Shaping a nanobody against an MGMT family protein

The target is an MGMT family protein from Frankiaceae, or possibly one domain of it.

Target sequence: MRIRTGTRIRLGGDEPSPHAAEVLAAVARIPTGKVMTYGDVAEYVGAGTGRTVGAALSRYADDDLPWHRVIRSTGEPNPAAPAEALRRLAAERTPLSA

Starting nanobody: QVQLQESGGGLVQAGGSLRLSCTASGREFYYLAMGWFRQAPGKEREFVATVGSGGRSTDYADSVKGRFTISRDNAKNTVYLQMNSLKPEDTAVYYCAAKVRFRGFTPENVHYWGQGTQVTVSS

The predicted pose of the binder on its target:
Amino acid sequence: MRIRTGTRIRLGGDEPSPHAAEVLAAVARIPTGKVMTYGDVAEYVGAGTGRTVGAALSRYADDDLPWHRVIRSTGEPNPAAPAEALRRLAAERTPLSA
Amino acid sequence: QVQLQESGGGLVQAGGSLRLSCTASGREFYYLAMGWFRQAPGKEREFVATVGSGGRSTDYADSVKGRFTISRDNAKNTVYLQMNSLKPEDTAVYYCAAKVRFRGFTPENVHYWGQGTQVTVSS
Repeated sequence: MRIRTGTRIRLGGDEPSPHAAEVLAAVARIPTGKVMTYGDVAEYVGAGTGRTVGAALSRYADDDLPWHRVIRSTGEPNPAAPAEALRRLAAERTPLSA
Repeated sequence: QVQLQESGGGLVQAGGSLRLSCTASGREFYYLAMGWFRQAPGKEREFVATVGSGGRSTDYADSVKGRFTISRDNAKNTVYLQMNSLKPEDTAVYYCAAKVRFRGFTPENVHYWGQGTQVTVSS
């Protein structure tokens, strides 16, 4: 008899690491109409990089969390969902350039 | 290690209203989806309502839709359940619940539970 790896169950939820939790808490507080870059968030929390910020948002961000207010240093929106991010930023009257 | 504390339960006559509160400890509240479950004697714990971390996304069990309203005040680390037009079948222990992400709120994937508050609706 063998147990296949695809039958394992994860008990409880997947809690964020201390770093990921700090990222989520910081992003949750970005006001409407304002943005931060991924690097800005890392600097604010005092740890990690833009890459680790992106990973935390990708894994844990709730639909209501303002993940769209975090942008690339180039000024471009979240690359995983650029159209949705721009739609939300526009609805919040965030200054956008052509 | 979020601690959730419910309040506002009690005895109320059918047709009446009651507002439950749940206060959460810590900054984790800002990114958690919040919800309410209830459990009547001899029954399984069932979903009642959920609200996303920003207070905009909501979902309700069909049995309470139109009568109950979930909301949250992030400045006070508090989630509310306004219960109107209460019926005897709403009698249960109501549990505050929290998890990362709004979707898929089930008893099996809740990260944090409160201790529960009793609501009793008399005929």

The site includes the target's helical residues Ala21, Leu24, Ala25, Ala28, Arg29, Arg59 and Tyr60, and its loop stretches Gly12 to Pro16 and Ala61 to Pro66. Numbering runs sequentially along each chain, without an antibody scheme. Every structure and every verdict on binding here comes from computation, not measurement. Each variant is built on, and compared with, the best design so far, called the incumbent, and all swaps are in the binder.

1. What do Arg101Asn and Phe102Met do in CDR3? Result: the variant ranks higher and becomes the incumbent. Arg101 hydrogen-bonded to target Arg59's backbone and lay against Tyr60; the shorter Asn bonds to Tyr60's backbone and rests on Asp62. Met102 gives up a backbone bond to target Asp62, and binder His111 loses its contacts with target Gly13 and Asp14. Binder Arg103 now bonds to the backbones of target Arg59 and Ala61, which may explain the gain, though neither swap can be credited alone.

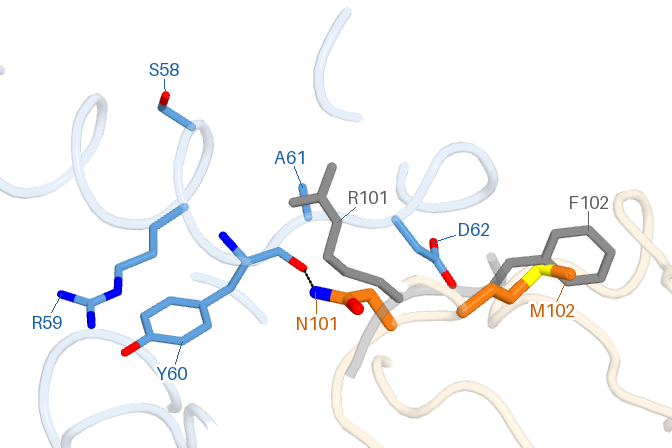
Arg101Asn and Phe102Met beside target Arg59, Tyr60 and Asp62, with old side chains gray, new ones orange and target residues blue. These views use one predicted model apiece and draw its polar contacts as dashes; the text goes by what most predictions agree on, which may be fewer bonds.

2. How do Tyr31Asp and Ala33Phe fare in CDR1? Result: the pair is strongly disfavored by the calculation, which finds no reliable binding pose. Tyr31 covered target Ala21, Leu24 and Ala25, a nonpolar patch ill suited to a carboxylate. Ala33 only grazed target Asp62, and a ring there might add crowding.

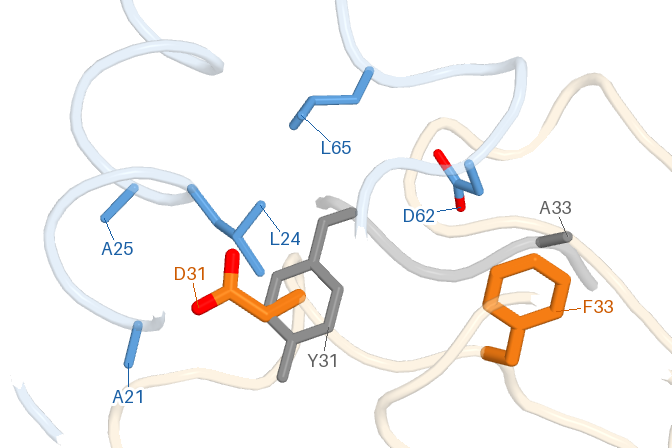
Tyr31Asp and Ala33Phe with target Ala21, Leu24, Ala25 and Asp62.

3. What follows from Gly54His in CDR2? Result: this swap is predicted to be beneficial and is carried forward. Glycine offered a backbone hydrogen bond to target Asp64. Histidine instead bonds to the backbone of target Ala28 and nestles against Ala28, Asp64, Leu65 and Pro66, probably filling vacant space between helix and loop. Binder Met102 gains a backbone bond to target Asp62, while binder Arg56 loses one bond to Asp64 and nears the target's like-charged Arg88.

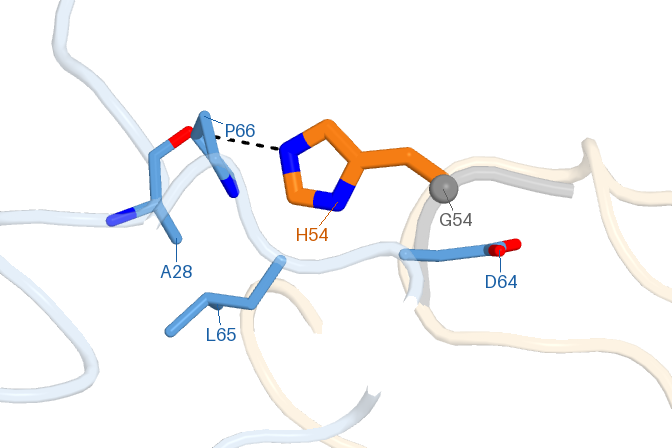
Gly54His among target Ala28, Asp64, Leu65 and Pro66.

4. What about Tyr31Arg in CDR1 with Glu108Asp in CDR3? Result: the variant ranks far lower. No dependable pose emerges. Glu108 merely brushed target Leu11, Gly12 and Gly13, so suspicion falls on replacing the Tyr31 ring with a charge over the nonpolar helix face.

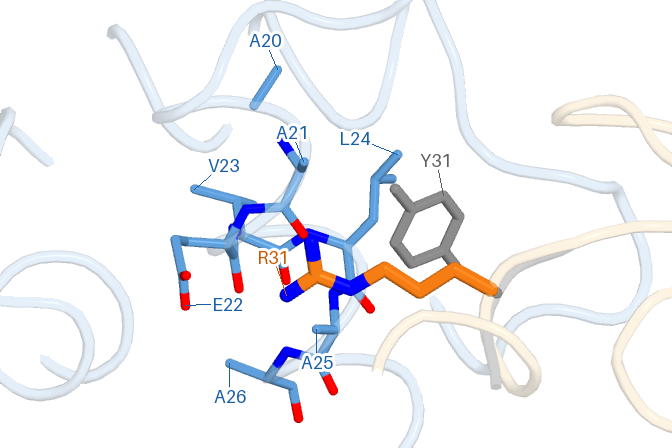
Tyr31Arg laid onto the earlier design's pose, with target Ala21, Leu24 and Ala25.

5. Where do Ser57Gly in CDR2 and Tyr112Phe in CDR3 lead? Result: a much weaker binder is expected. Position 57 keeps its backbone bond to target Asp64 but loses the side-chain bond. Binder His54 gains bonds to Asp64, yet binder Ser53 loses several contacts with target Asp62 and Leu65. Position 112 hardly engages the target either way, so a loosened CDR2 is the likelier cause.

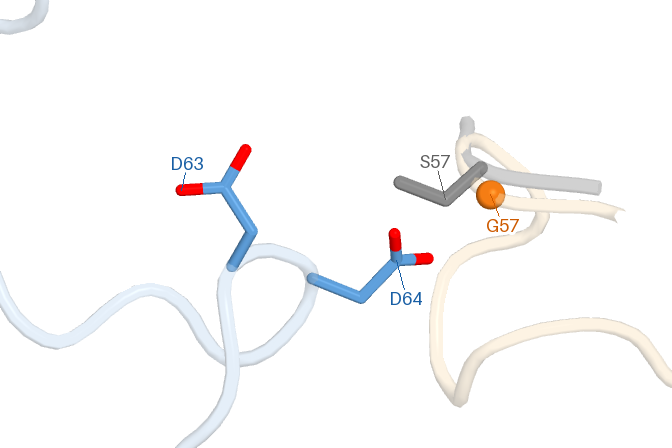
Ser57Gly beside target Asp63 and Asp64.

6. What happens with Tyr31Glu in CDR1 and His111Phe in CDR3? Result: together they are predicted to be severely damaging, and the binder cannot be placed with confidence. Tyr31's nonpolar packing is exchanged for a charge. His111 bonded to target Gly12's backbone, which a phenyl ring cannot do, and leaned on Glu15. Either change could contribute.

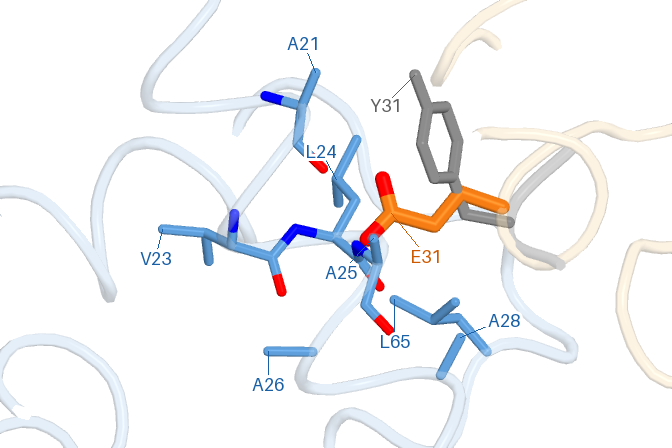
Tyr31Glu laid onto the earlier design's pose, facing target Ala21, Leu24 and Ala25.

7. How does Tyr31Asp behave alongside Ser53Leu in CDR2? Result: the calculation heavily disfavors this variant. It yields no trustworthy pose. Ser53 bonded to target Asp62 through both backbone and side chain, and to Leu65's backbone. Leucine is bulkier and has no hydroxyl, so two anchors may be disturbed at once.

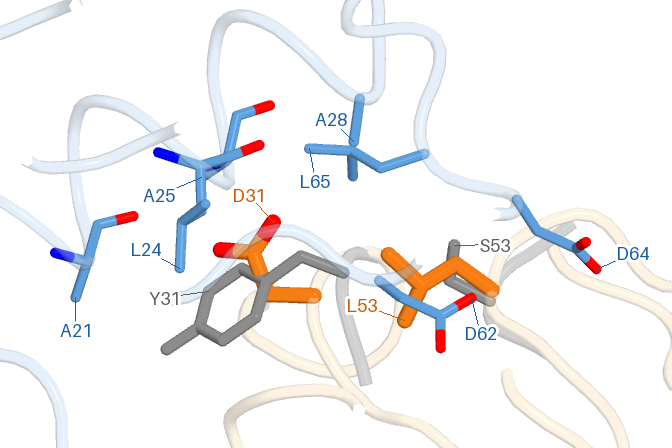
Tyr31Asp and Ser53Leu laid onto the earlier design's pose, with target Leu24, Asp62 and Leu65.

8. What comes of Tyr30Ile in CDR1 and Val100Ile in CDR3? Result: the pair ranks lower. Tyr30 skimmed target Ala28 and Leu65, whereas Ile30 sits against Ala28. Ile100 keeps valine's contacts with target Pro16 and Tyr60 and adds Leu24. The extra packing does not explain the decline, which cannot be assigned to either swap.

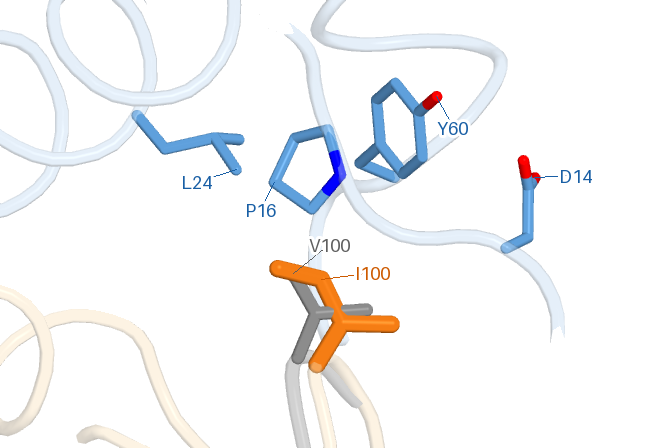
Val100Ile with target Pro16, Leu24 and Tyr60.

9. What does His111Lys do on its own in CDR3? Result: the variant is expected to be a weaker binder. Lysine still lies against target Glu15 and now forms a salt bridge with it, but histidine's bond to target Gly12's backbone disappears. Binder Ser53 also stops packing on target Asp62. A flexible ion pair may be too little compensation.

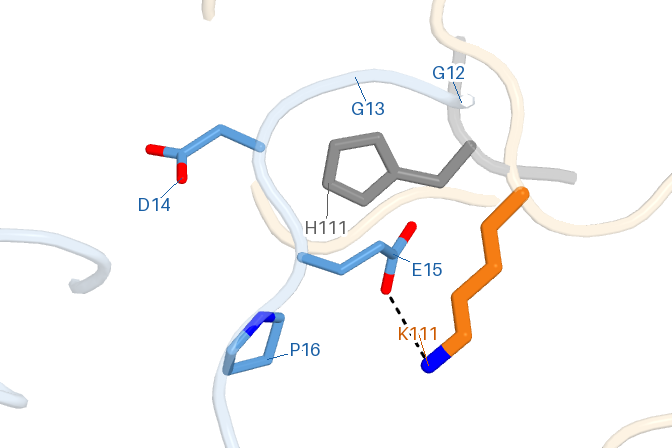
His111Lys beside target Gly12 and Glu15.

10. And Ser57Asn in CDR2? Result: the swap is predicted to be neutral, and the incumbent stays. Asparagine preserves both backbone and side-chain bonds to target Asp64 and also reaches Asp63. Set beside the glycine variant, this suggests that a polar side chain bonding to Asp64 matters more than an additional partner.

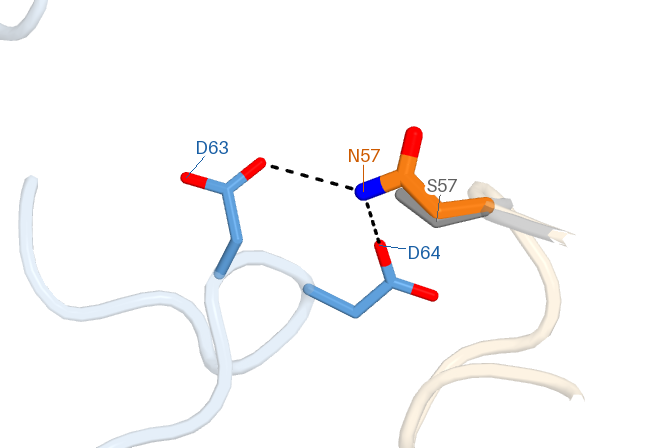
Ser57Asn beside target Asp63 and Asp64.

11. How does Arg103Leu fare in CDR3? Result: it is predicted to be deleterious. Arginine bonded to target Arg59's backbone, while leucine makes no lasting contact. The binder shifts, and its Ser53 loses part of its hold on target Asp62. The long polar side chain may help keep the whole pose in register.

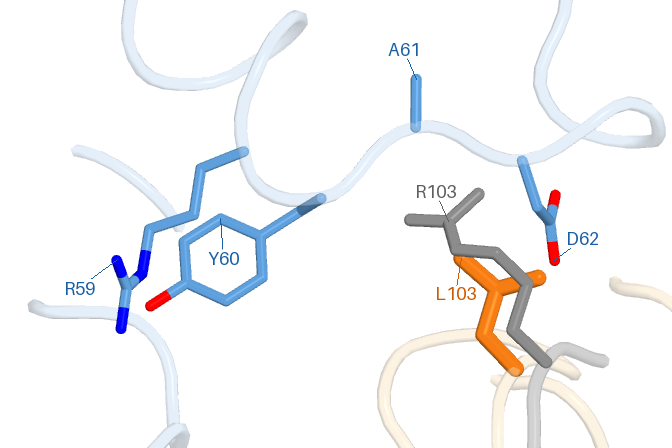
Arg103Leu near target Arg59, Tyr60 and Ala61.

12. What is the effect of Val100Arg in CDR3? Result: this variant ranks far below the incumbent, with no credible pose. Valine lay against the rings of target Pro16 and Tyr60. A long, charged side chain probably fits poorly in that nonpolar space, and here no second swap clouds the verdict.

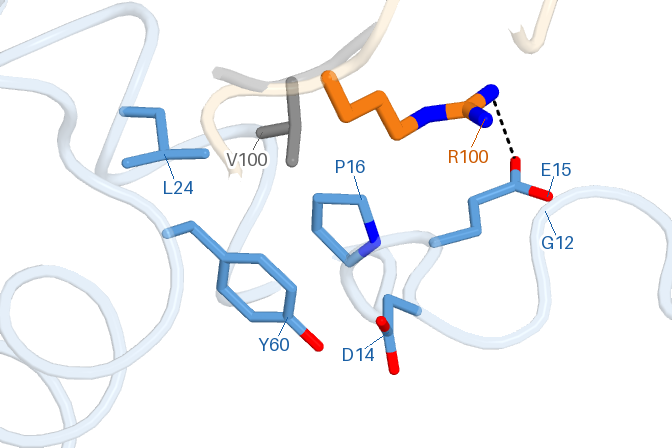
Val100Arg with target Pro16, Leu24 and Tyr60.

13. What does Arg56His bring to CDR2? Result: it is predicted to be tolerated, ranking about level, and is not kept. The backbone bond to target Asp64 remains, histidine packs against that residue, and the positive charge near target Arg88 is gone. Apparently that repulsion costs little.

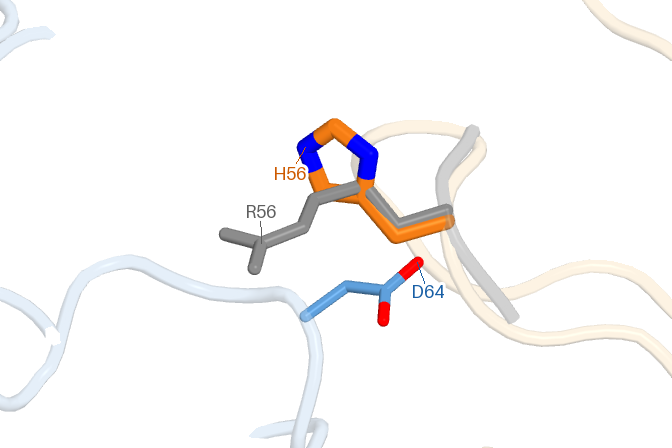
Arg56His beside target Asp64.

14. How about Tyr30Asp in CDR1 with Arg56Ile in CDR2? Result: the pair is favored by the calculation and becomes the incumbent. Asp30 trades tyrosine's glancing contacts for a salt bridge with target Arg29. Ile56 keeps the backbone bond to target Asp64, packs against it and removes the charge near Arg88. Binder Arg103 gains a salt bridge with target Asp63. Since His56 made the same contacts without benefit, the new ion pairs are a plausible explanation, although neither swap is isolated.

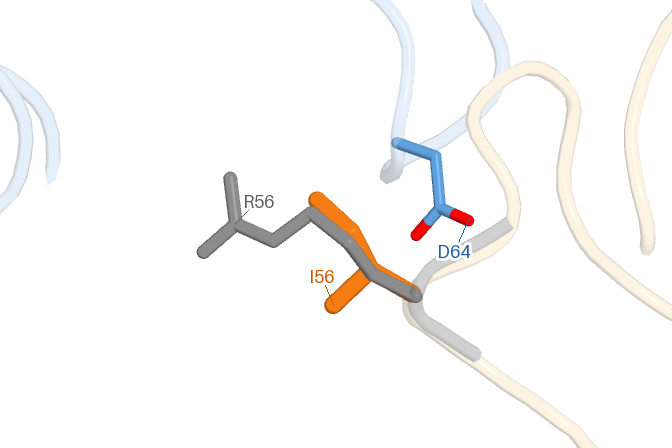
Arg56Ile beside target Asp64.

15. What follows from Ser53Lys in CDR2 and Asn109His in CDR3? Result: binding is predicted to be much weaker. The modelled pose becomes unreliable. Asn109 only grazed target Gly13, whereas Ser53 bonded to target Asp62 and Leu65. Lysine's charge would seem to suit this acidic loop, but its length may be impossible to accommodate.

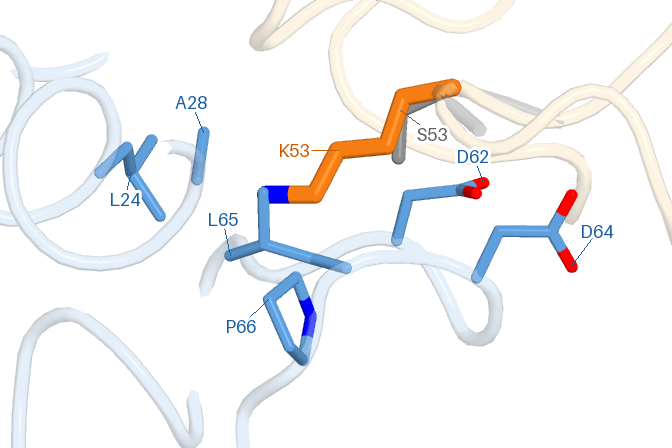
Ser53Lys laid onto the earlier design's pose, with target Asp62, Asp64 and Leu65.

16. Where do Tyr31Met in CDR1 and Met102His in CDR3 take the design? Result: it ranks far lower, without a convincing pose. Methionine is nonpolar but lacks the broad ring that covered target Ala21, Leu24 and Ala25. Met102 bonded to target Asp62 through its backbone, which histidine could in principle also do. Shape may therefore matter at position 31, though His102 could share the blame.

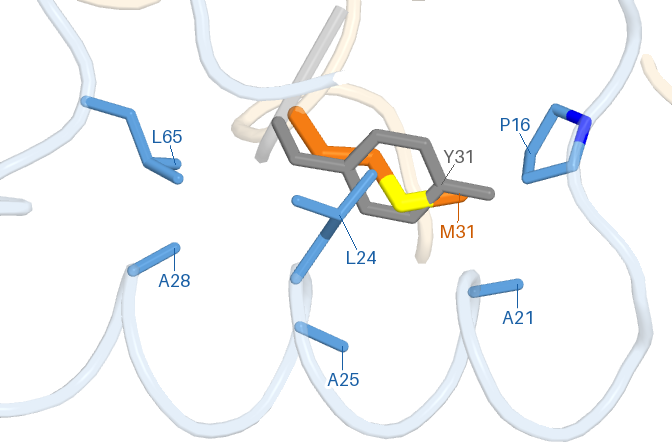
Tyr31Met with target Ala21, Leu24 and Ala25.

17. What do Tyr31Glu in CDR1 and Tyr112Gly in CDR3 produce? Result: the pair is predicted to be highly deleterious. No pose can be trusted. Tyr112 scarcely met target Glu15, though glycine could loosen CDR3. Losing Tyr31's packing on the target helix is the thread shared with several earlier variants.

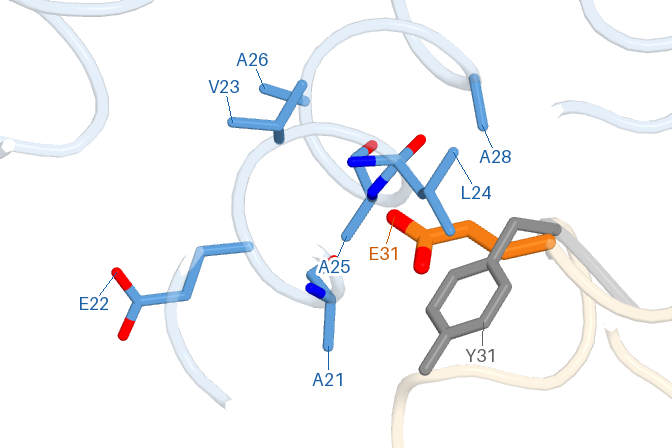
Tyr31Glu laid onto the earlier design's pose, beside target Ala21, Leu24 and Ala25.

18. What does Arg103Ala do in CDR3? Result: the calculation disfavors it. Arginine now bonds to target Ala61's backbone and pairs with Asp63, while alanine keeps no stable contact. As with leucine, the loss of long polar reach is the likely reason.

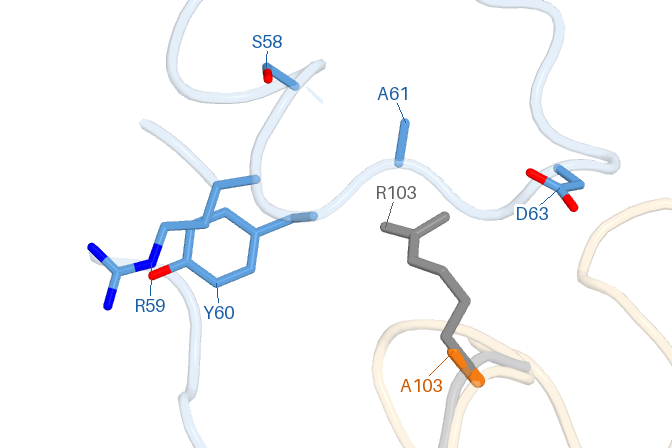
Arg103Ala near target Ala61 and Asp63.

The best design is variant 14, carrying Tyr30Asp, Gly54His, Arg56Ile, Arg101Asn and Phe102Met. It ranks far above the start, and its predicted interface is moderately confident.

Final sequence: QVQLQESGGGLVQAGGSLRLSCTASGREFDYLAMGWFRQAPGKEREFVATVGSHGISTDYADSVKGRFTISRDNAKNTVYLQMNSLKPEDTAVYYCAAKVNMRGFTPENVHYWGQGTQVTVSS

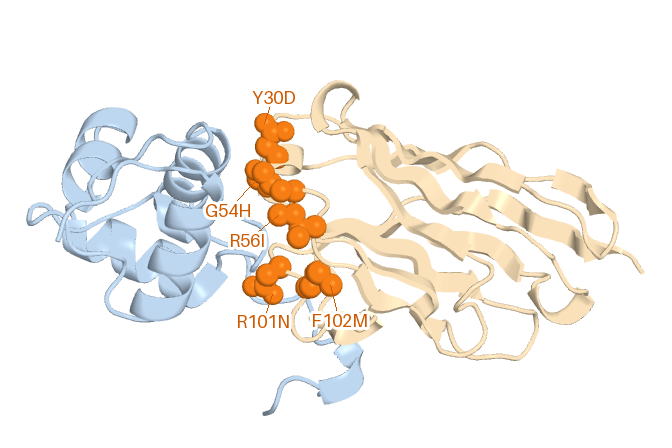
The whole final complex, target pale blue and binder pale orange, with side chains that differ from the start as orange spheres.

What does this target want from a binder? On its helix, the predictions favor Tyr31 over target Ala21, Leu24 and Ala25. Every variant replacing that ring ranks far lower, although each carries a second swap. The best design also places Asp30 opposite target Arg29.

Along the target's acidic loop, the predictions favor a small hydrogen-bonding Ser53, His54 bridging to target Ala28, and serine or asparagine at 57. Binder residues 55 to 57 hold target Asp64 through their backbones, and the side chain at 56 has some freedom.

In CDR3, they favor compact Val100 against target Pro16 and Tyr60, Asn101 and Met102 together beside target Asp62, Arg103 reaching target Ala61 and Asp63, and His111 by the target's Gly12 to Glu15 stretch. They argue against charge at binder positions 31 and 100, bulk at 53, glycine at 57, lysine at 111 and nonpolar replacements at 103.